Client: What is the target, and where is its site?

Consultant: It is a bacterial protein with an ArsR-type helix-turn-helix domain. The site is mostly helical, bordered by strands and loops, and mixes nonpolar and charged side chains.

Client: The target sequence is: MEEKKKGTFRIKRETHTVSQQVKDNLKAYNKIKKQVIEAMGDEELTIPQIAAKLNMSQPDTLYYVMSLLKFGTVVAAGIDDMDEYYYYKLKK

The starting minibinder, 64 residues long, is: GKKITFAELKKLFKNKPSAEFAEKFKKIGPEEFLEILYKEAEKLGLLDKLPEIMEKLINFLAAQ

Predicted complex (target, then binder):
Amino acid sequence: MEEKKKGTFRIKRETHTVSQQVKDNLKAYNKIKKQVIEAMGDEELTIPQIAAKLNMSQPDTLYYVMSLLKFGTVVAAGIDDMDEYYYYKLKK
Amino acid sequence: GKKITFAELKKLFKNKPSAEFAEKFKKIGPEEFLEILYKEAEKLGLLDKLPEIMEKLINFLAAQ
């Protein structure tokens, strides 16, 4: 049987790490939000087009676009009938 | 990672929203949100990464 390790120290460290990750994610979200607003203007863009404009990977772009969609910064404006991608535009 | 089905994605999402969290879906409903996420991930070839992406989304959105 082993004595209780420094579990309190581990809990504190893990809690700090999660909180920092949340702060970093908010910072990245706000940066992308600004870039999307600037890049889109009145245009309707797909995820690959947004990724190209922001020089960002497609997995990251999917994450951020879905975050923007959840908060209402962008809306789905339609889907390409060629079965490609949704188009997004800024919420007016 | 393993590919997730749409039904599995919906199950992951249903266990998260509170009433206040659901109000933040006023622009898009949760089923439409998940449908878009799944279809876009499928088209991008990212279904094997979708559980990780969804977990990131849930954690970020819950913290707001």

Consultant: All structures and shifts in binding here are computed, not measured. Each variant is compared with the incumbent, the best design so far.

Client: What does p.Phe33His do in the binder's third helix?

Consultant: Predicted affinity holds steady, so the starting design stays. Phe33 lies against the target's Met66 and Lys70, whereas histidine meets Leu69, which the binder's Ile28 lets go. A smaller, more polar ring seems tolerable here.

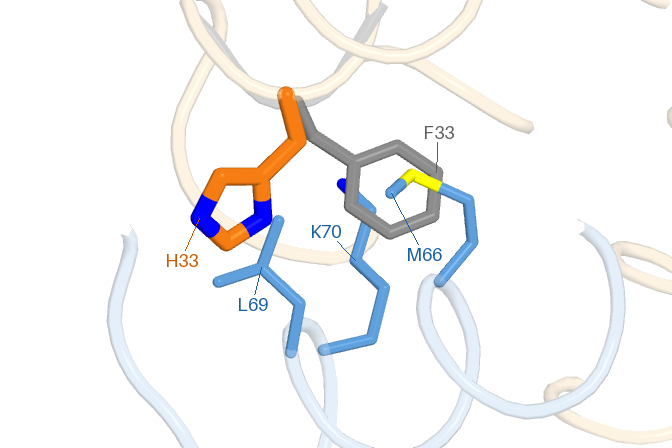
The p.Phe33His change beside target Met66, Leu69 and Lys70, with the old side chain gray, the new orange and target residues blue. Only one of the repeated predictions is pictured each time, with dashes for its possible hydrogen bonds; the text counts only contacts that most of the models share.

Client: And p.Leu44Ala, in the same helix?

Consultant: Predicted affinity decreases sharply, and the change is dropped. Leu44 nestles among the target's Ile47, Pro48, Gln58, Leu62 and Tyr85. With alanine, the binder cannot be placed reliably, which suggests that a methyl group is too small to anchor it in this largely nonpolar pocket.

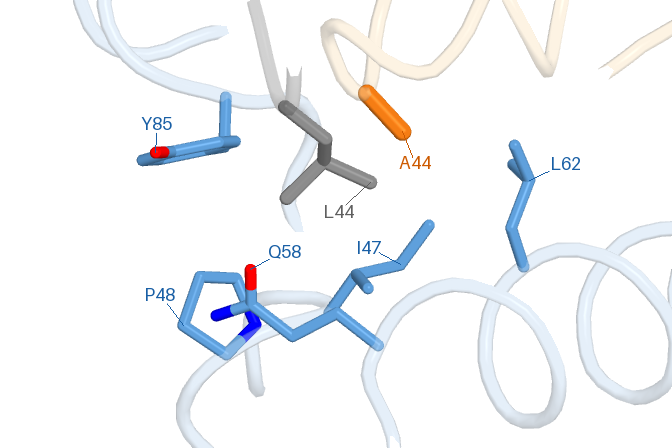
The p.Leu44Ala variant laid onto the earlier pose, with target Ile47, Pro48, Gln58, Leu62 and Tyr85.

Client: What about p.Phe60Leu, in the fourth helix?

Consultant: Predicted affinity increases, making this the incumbent. Phenylalanine reaches the target's Asn25, Leu26, Tyr29 and Phe71; leucine keeps just Tyr29 and Phe71, and the binder's Ala63 leaves target Val22. Lost contacts do not explain a gain, but a compact nonpolar side chain may fit better between those rings.

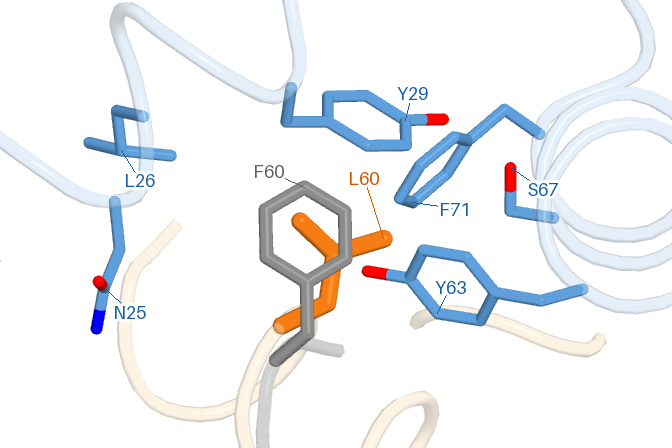
The p.Phe60Leu change near target Asn25, Leu26, Tyr29 and Phe71.

Client: How does p.Lys43Arg fare, in the third helix?

Consultant: It leaves predicted affinity about the same and is not kept. Both side chains rest against the target's Glu84 and Tyr85. Arginine adds a salt bridge to Glu84, while the binder's Lys27 loses target Gly72, with no net benefit.

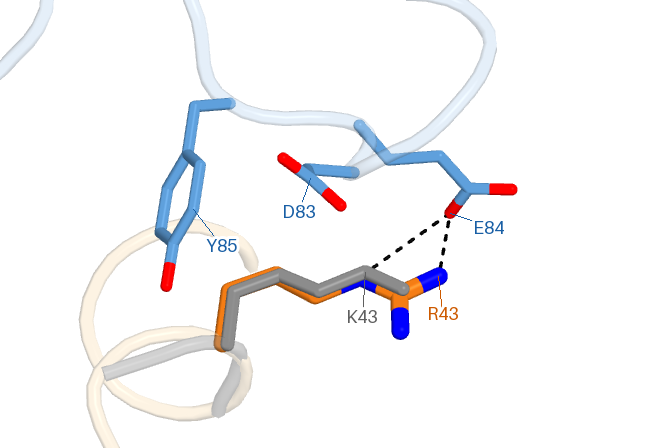
The p.Lys43Arg change beside target Asp83, Glu84 and Tyr85.

Client: What happens with p.Leu60Ser?

Consultant: Predicted affinity decreases, so leucine stays. Serine gives up the target's Tyr29 and Phe71 and only grazes Tyr63 and Lys70. A new backbone hydrogen bond from the binder's Leu57 to Lys70 apparently cannot replace nonpolar contact with the rings.

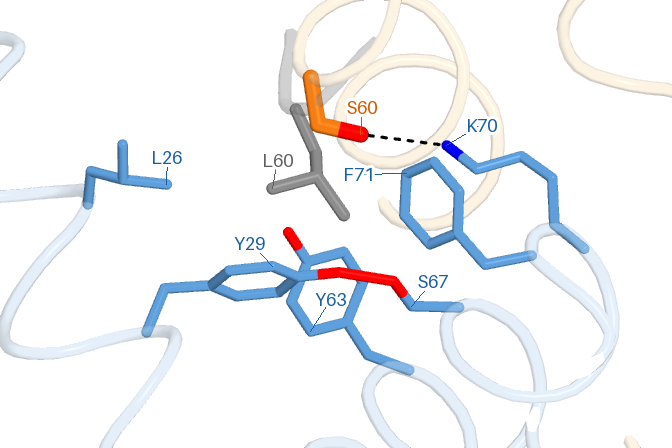
The p.Leu60Ser change near target Tyr29, Tyr63, Lys70 and Phe71.

Client: And p.Pro30Asp, early in the third helix?

Consultant: This increases predicted affinity and joins Leu60 in the incumbent. Proline has no consistent target contact, whereas aspartate forms a salt bridge with the target's Lys70. The binder's Glu40 also gains target Ile47. Charge pairing could contribute, as could a local adjustment once the rigid proline is gone.

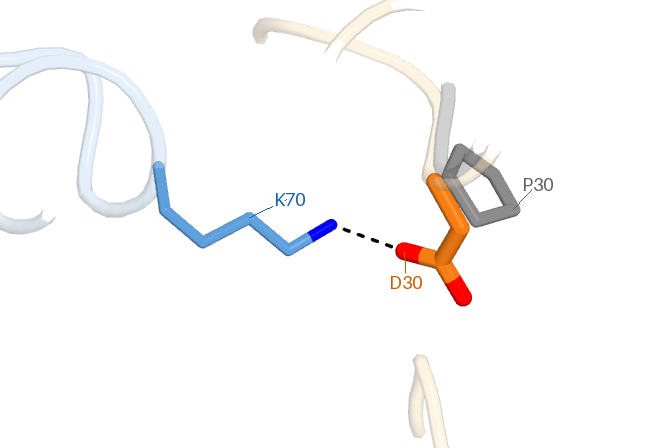
The p.Pro30Asp change beside target Lys70.

Client: What does p.Lys43Arg do on this background?

Consultant: Again predicted affinity is level, and lysine remains. Arginine bridges to the target's Glu84 but gives up lysine's contact with Asp83 and hydrogen bond to the Glu84 backbone. Either positive side chain seems to suit this acidic loop.

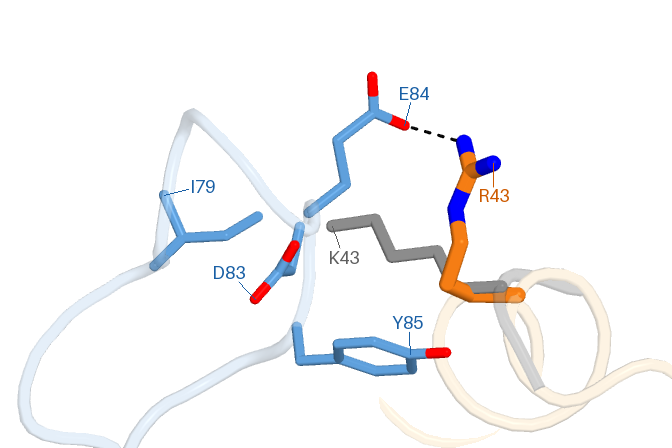
The p.Lys43Arg change near target Ile79, Asp83, Glu84 and Tyr85.

Client: And p.Leu60Phe?

Consultant: The reversal decreases predicted affinity and is set aside. Phenylalanine regains the target's Asn25 and Leu26 but loses Tyr63. Other contacts shift both ways, with the binder's Lys49 and Ile53 leaving target Pro59. The larger ring may alter how the whole helix sits.

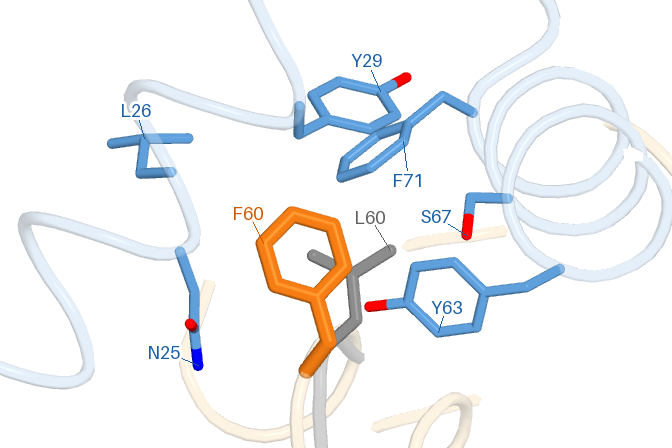
The p.Leu60Phe change near target Asn25, Leu26, Tyr29, Tyr63 and Phe71.

Client: What comes of p.Ala41Lys, in the third helix?

Consultant: A large decrease in predicted affinity, so alanine stays. Either residue merely brushes the target's Leu62, but with lysine the binder's Leu44 loses Leu62, Glu40 moves from target Ile47 to Leu62, and Ile28 loses target Leu69. A long, charged side chain probably disturbs its neighbors' fit.

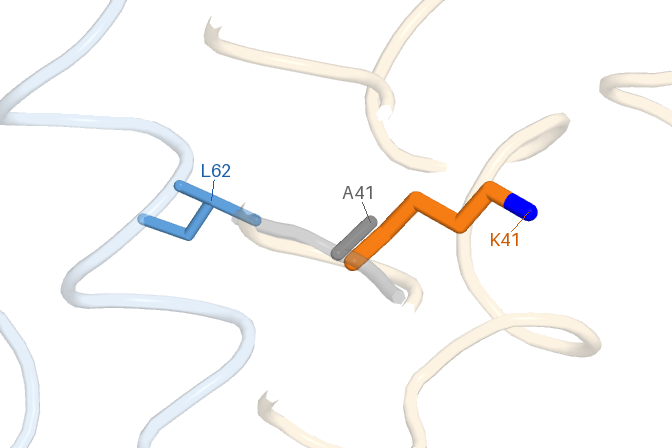
The p.Ala41Lys change beside target Leu62.

Client: How about p.Ile53Glu, in the fourth helix?

Consultant: Predicted affinity decreases steeply, and the incumbent stands. Isoleucine covers the target's Pro59 and Tyr63; glutamate keeps only Pro59, and the binder's Leu57 loses target Met66. A carboxylate is likely costly against this nonpolar surface, despite contacts gained elsewhere.

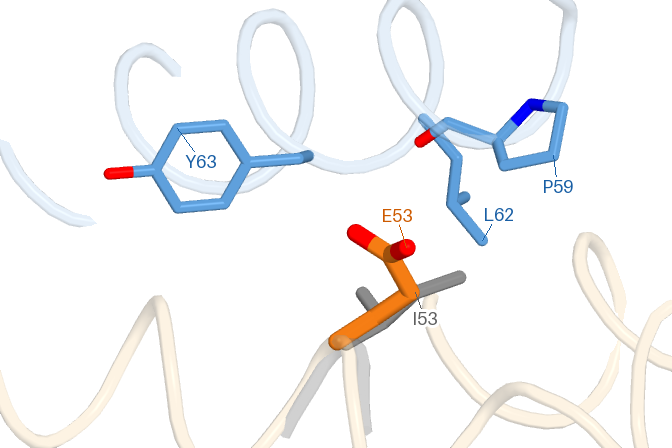
The p.Ile53Glu change near target Pro59, Leu62 and Tyr63.

Client: What does p.Leu44Met do?

Consultant: Predicted affinity hardly moves, and leucine is retained. Methionine holds the target's Ile47 and Tyr85, though not Pro48 or Leu62. Its similar size and nonpolar character seem sufficient for the pocket.

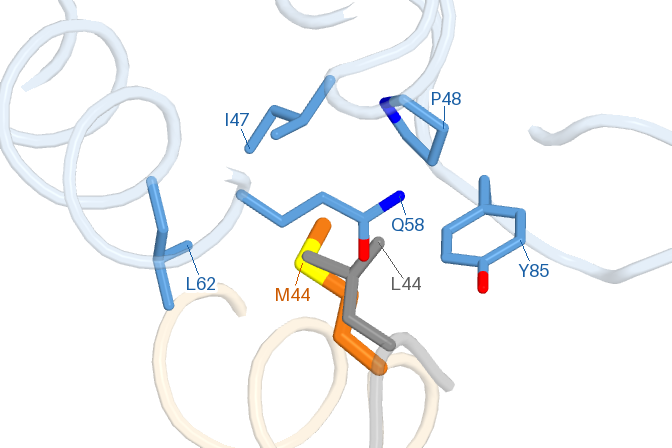
The p.Leu44Met change among target Ile47, Pro48, Gln58, Leu62 and Tyr85.

Client: And p.Leu44Ser?

Consultant: Here predicted affinity decreases, so it is not adopted. Serine trades leucine's pocket contacts for a hydrogen bond to the target's Gln58. That bond might explain why the loss is milder than with alanine, though the backgrounds differ. Both results point to a need for nonpolar bulk.

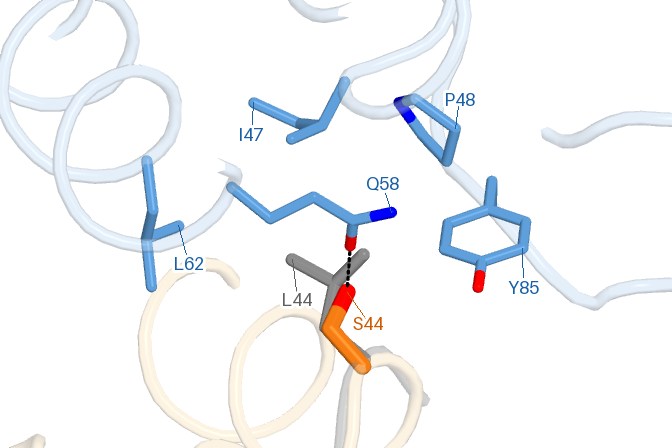
The p.Leu44Ser change among target Ile47, Pro48, Gln58, Leu62 and Tyr85.

Client: What about p.Lys56Val, in the fourth helix?

Consultant: It greatly decreases predicted affinity and is discarded. Valine still touches the target's Tyr63 but cannot form lysine's salt bridge with target Asp60. Farther away, the binder's Ile28 and Asp30 lose their hold on the target's Leu69 and Lys70 region. Lysine's charge and reach may help position the binder.

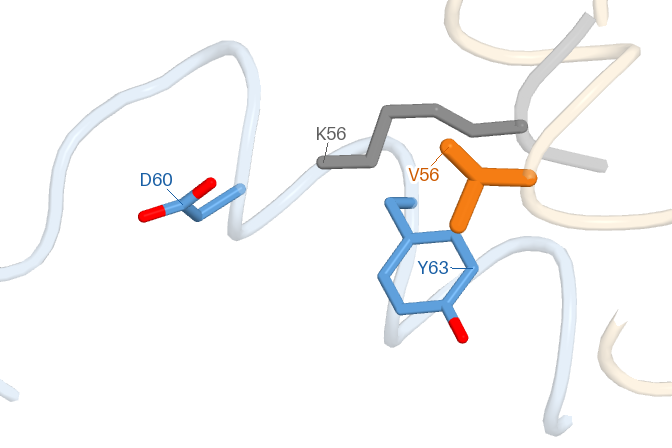
The p.Lys56Val change beside target Asp60 and Tyr63.

Client: And p.Leu57Ala, next door?

Consultant: Predicted affinity decreases by a wide margin, so Leu57 stays. Leucine spans the target's Tyr63, Met66 and Ser67; alanine reaches only Tyr63. The binder's Lys49 and Ile53 also leave target Pro59, and Lys56 loses its salt bridge, suggesting that leucine's bulk seats this helix.

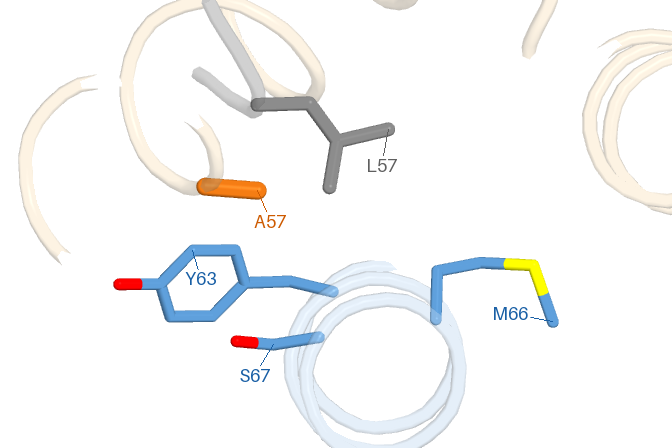
The p.Leu57Ala change near target Tyr63, Met66 and Ser67.

Client: How does p.Gln64Val fare, at the binder's C-terminus?

Consultant: Predicted affinity is essentially unchanged, and glutamine stays. Both residues touch the target's Phe71, and the binder's Phe21 gains target Lys70 without evident benefit. This end appears to accept polar or nonpolar side chains.

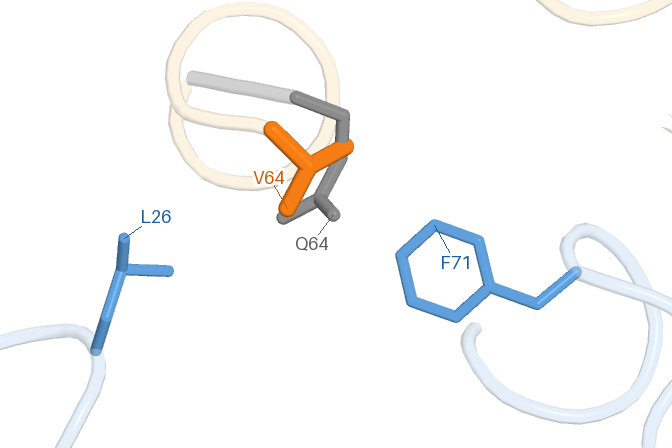
The p.Gln64Val change near target Leu26 and Phe71.

Client: What happens with p.Lys56Glu?

Consultant: Predicted affinity decreases, and the incumbent holds. Glutamate keeps the target's Tyr63 but loses the bridge to Asp60, and the binder's Ile28 and Asp30 again lose their contacts. The missing positive charge fits both losses at this position, although the contacts do not explain why valine fares worse than an acid.

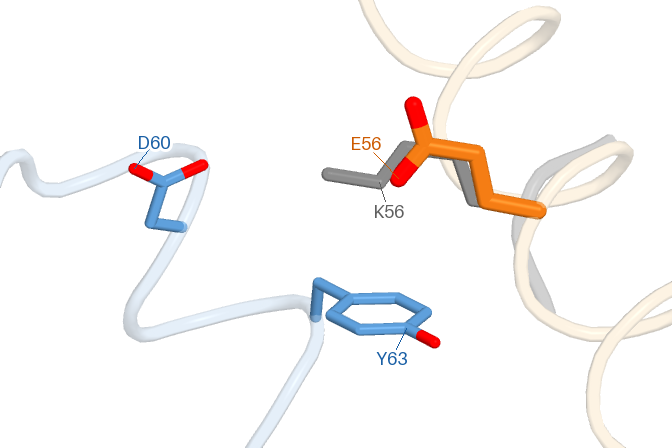
The p.Lys56Glu change beside target Asp60 and Tyr63.

Client: And p.Asp30Lys?

Consultant: There is no clear shift in predicted affinity, so aspartate remains. Lysine only skims the target's Lys70, and the salt bridge disappears. That bridge therefore looks dispensable, and the earlier gain may owe more to replacing proline.

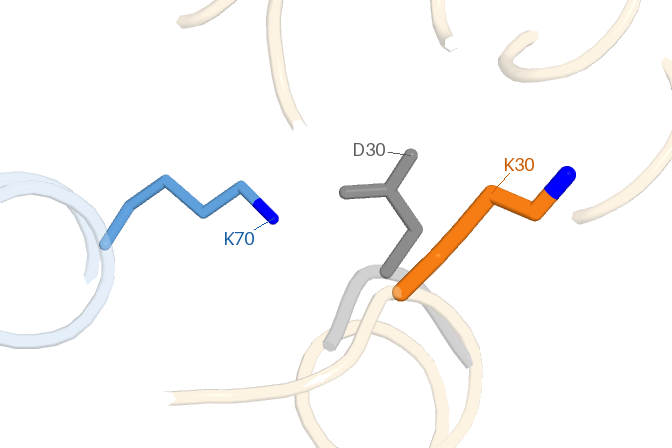
The p.Asp30Lys change beside target Lys70.

Client: Which design is best overall?

Consultant: The one carrying p.Pro30Asp/p.Phe60Leu, with higher predicted affinity than the start and a confidently modelled interface: GKKITFAELKKLFKNKPSAEFAEKFKKIGDEEFLEILYKEAEKLGLLDKLPEIMEKLINLLAAQ

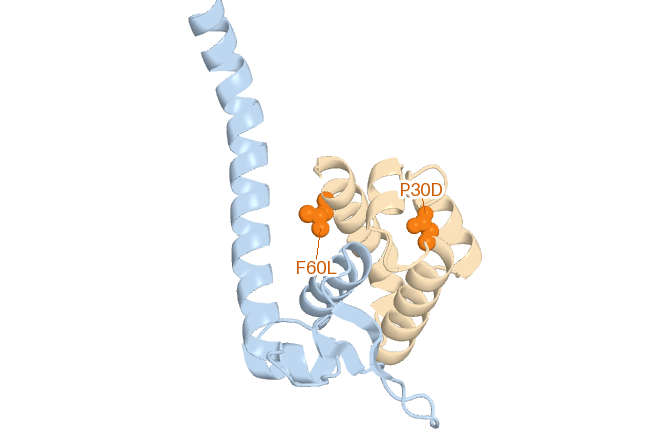
The final complex, with the target pale blue, the binder pale orange and side chains that differ from the start as orange spheres.

Client: So what does this target want from a binder?

Consultant: The predictions favor a nonpolar core on the binder's third and fourth helices. Position 44 needs leucine or methionine against the target's Ile47 and Tyr85. Ile53 and Leu57 cover the target surface around Pro59, Tyr63 and Met66. At position 60, leucine suits the target's Tyr29 and Phe71 better than phenylalanine or serine.

Around that core, they favor Lys56 opposite the target's Asp60, a small residue at binder position 41, and aspartate or lysine over proline at 30. Binder positions 33, 43 and 64 tolerate the alternatives tried. Avoid shrinking the nonpolar anchors, putting charge at 41 or 53, removing the positive charge at 56, or assuming that an extra salt bridge will raise predicted affinity.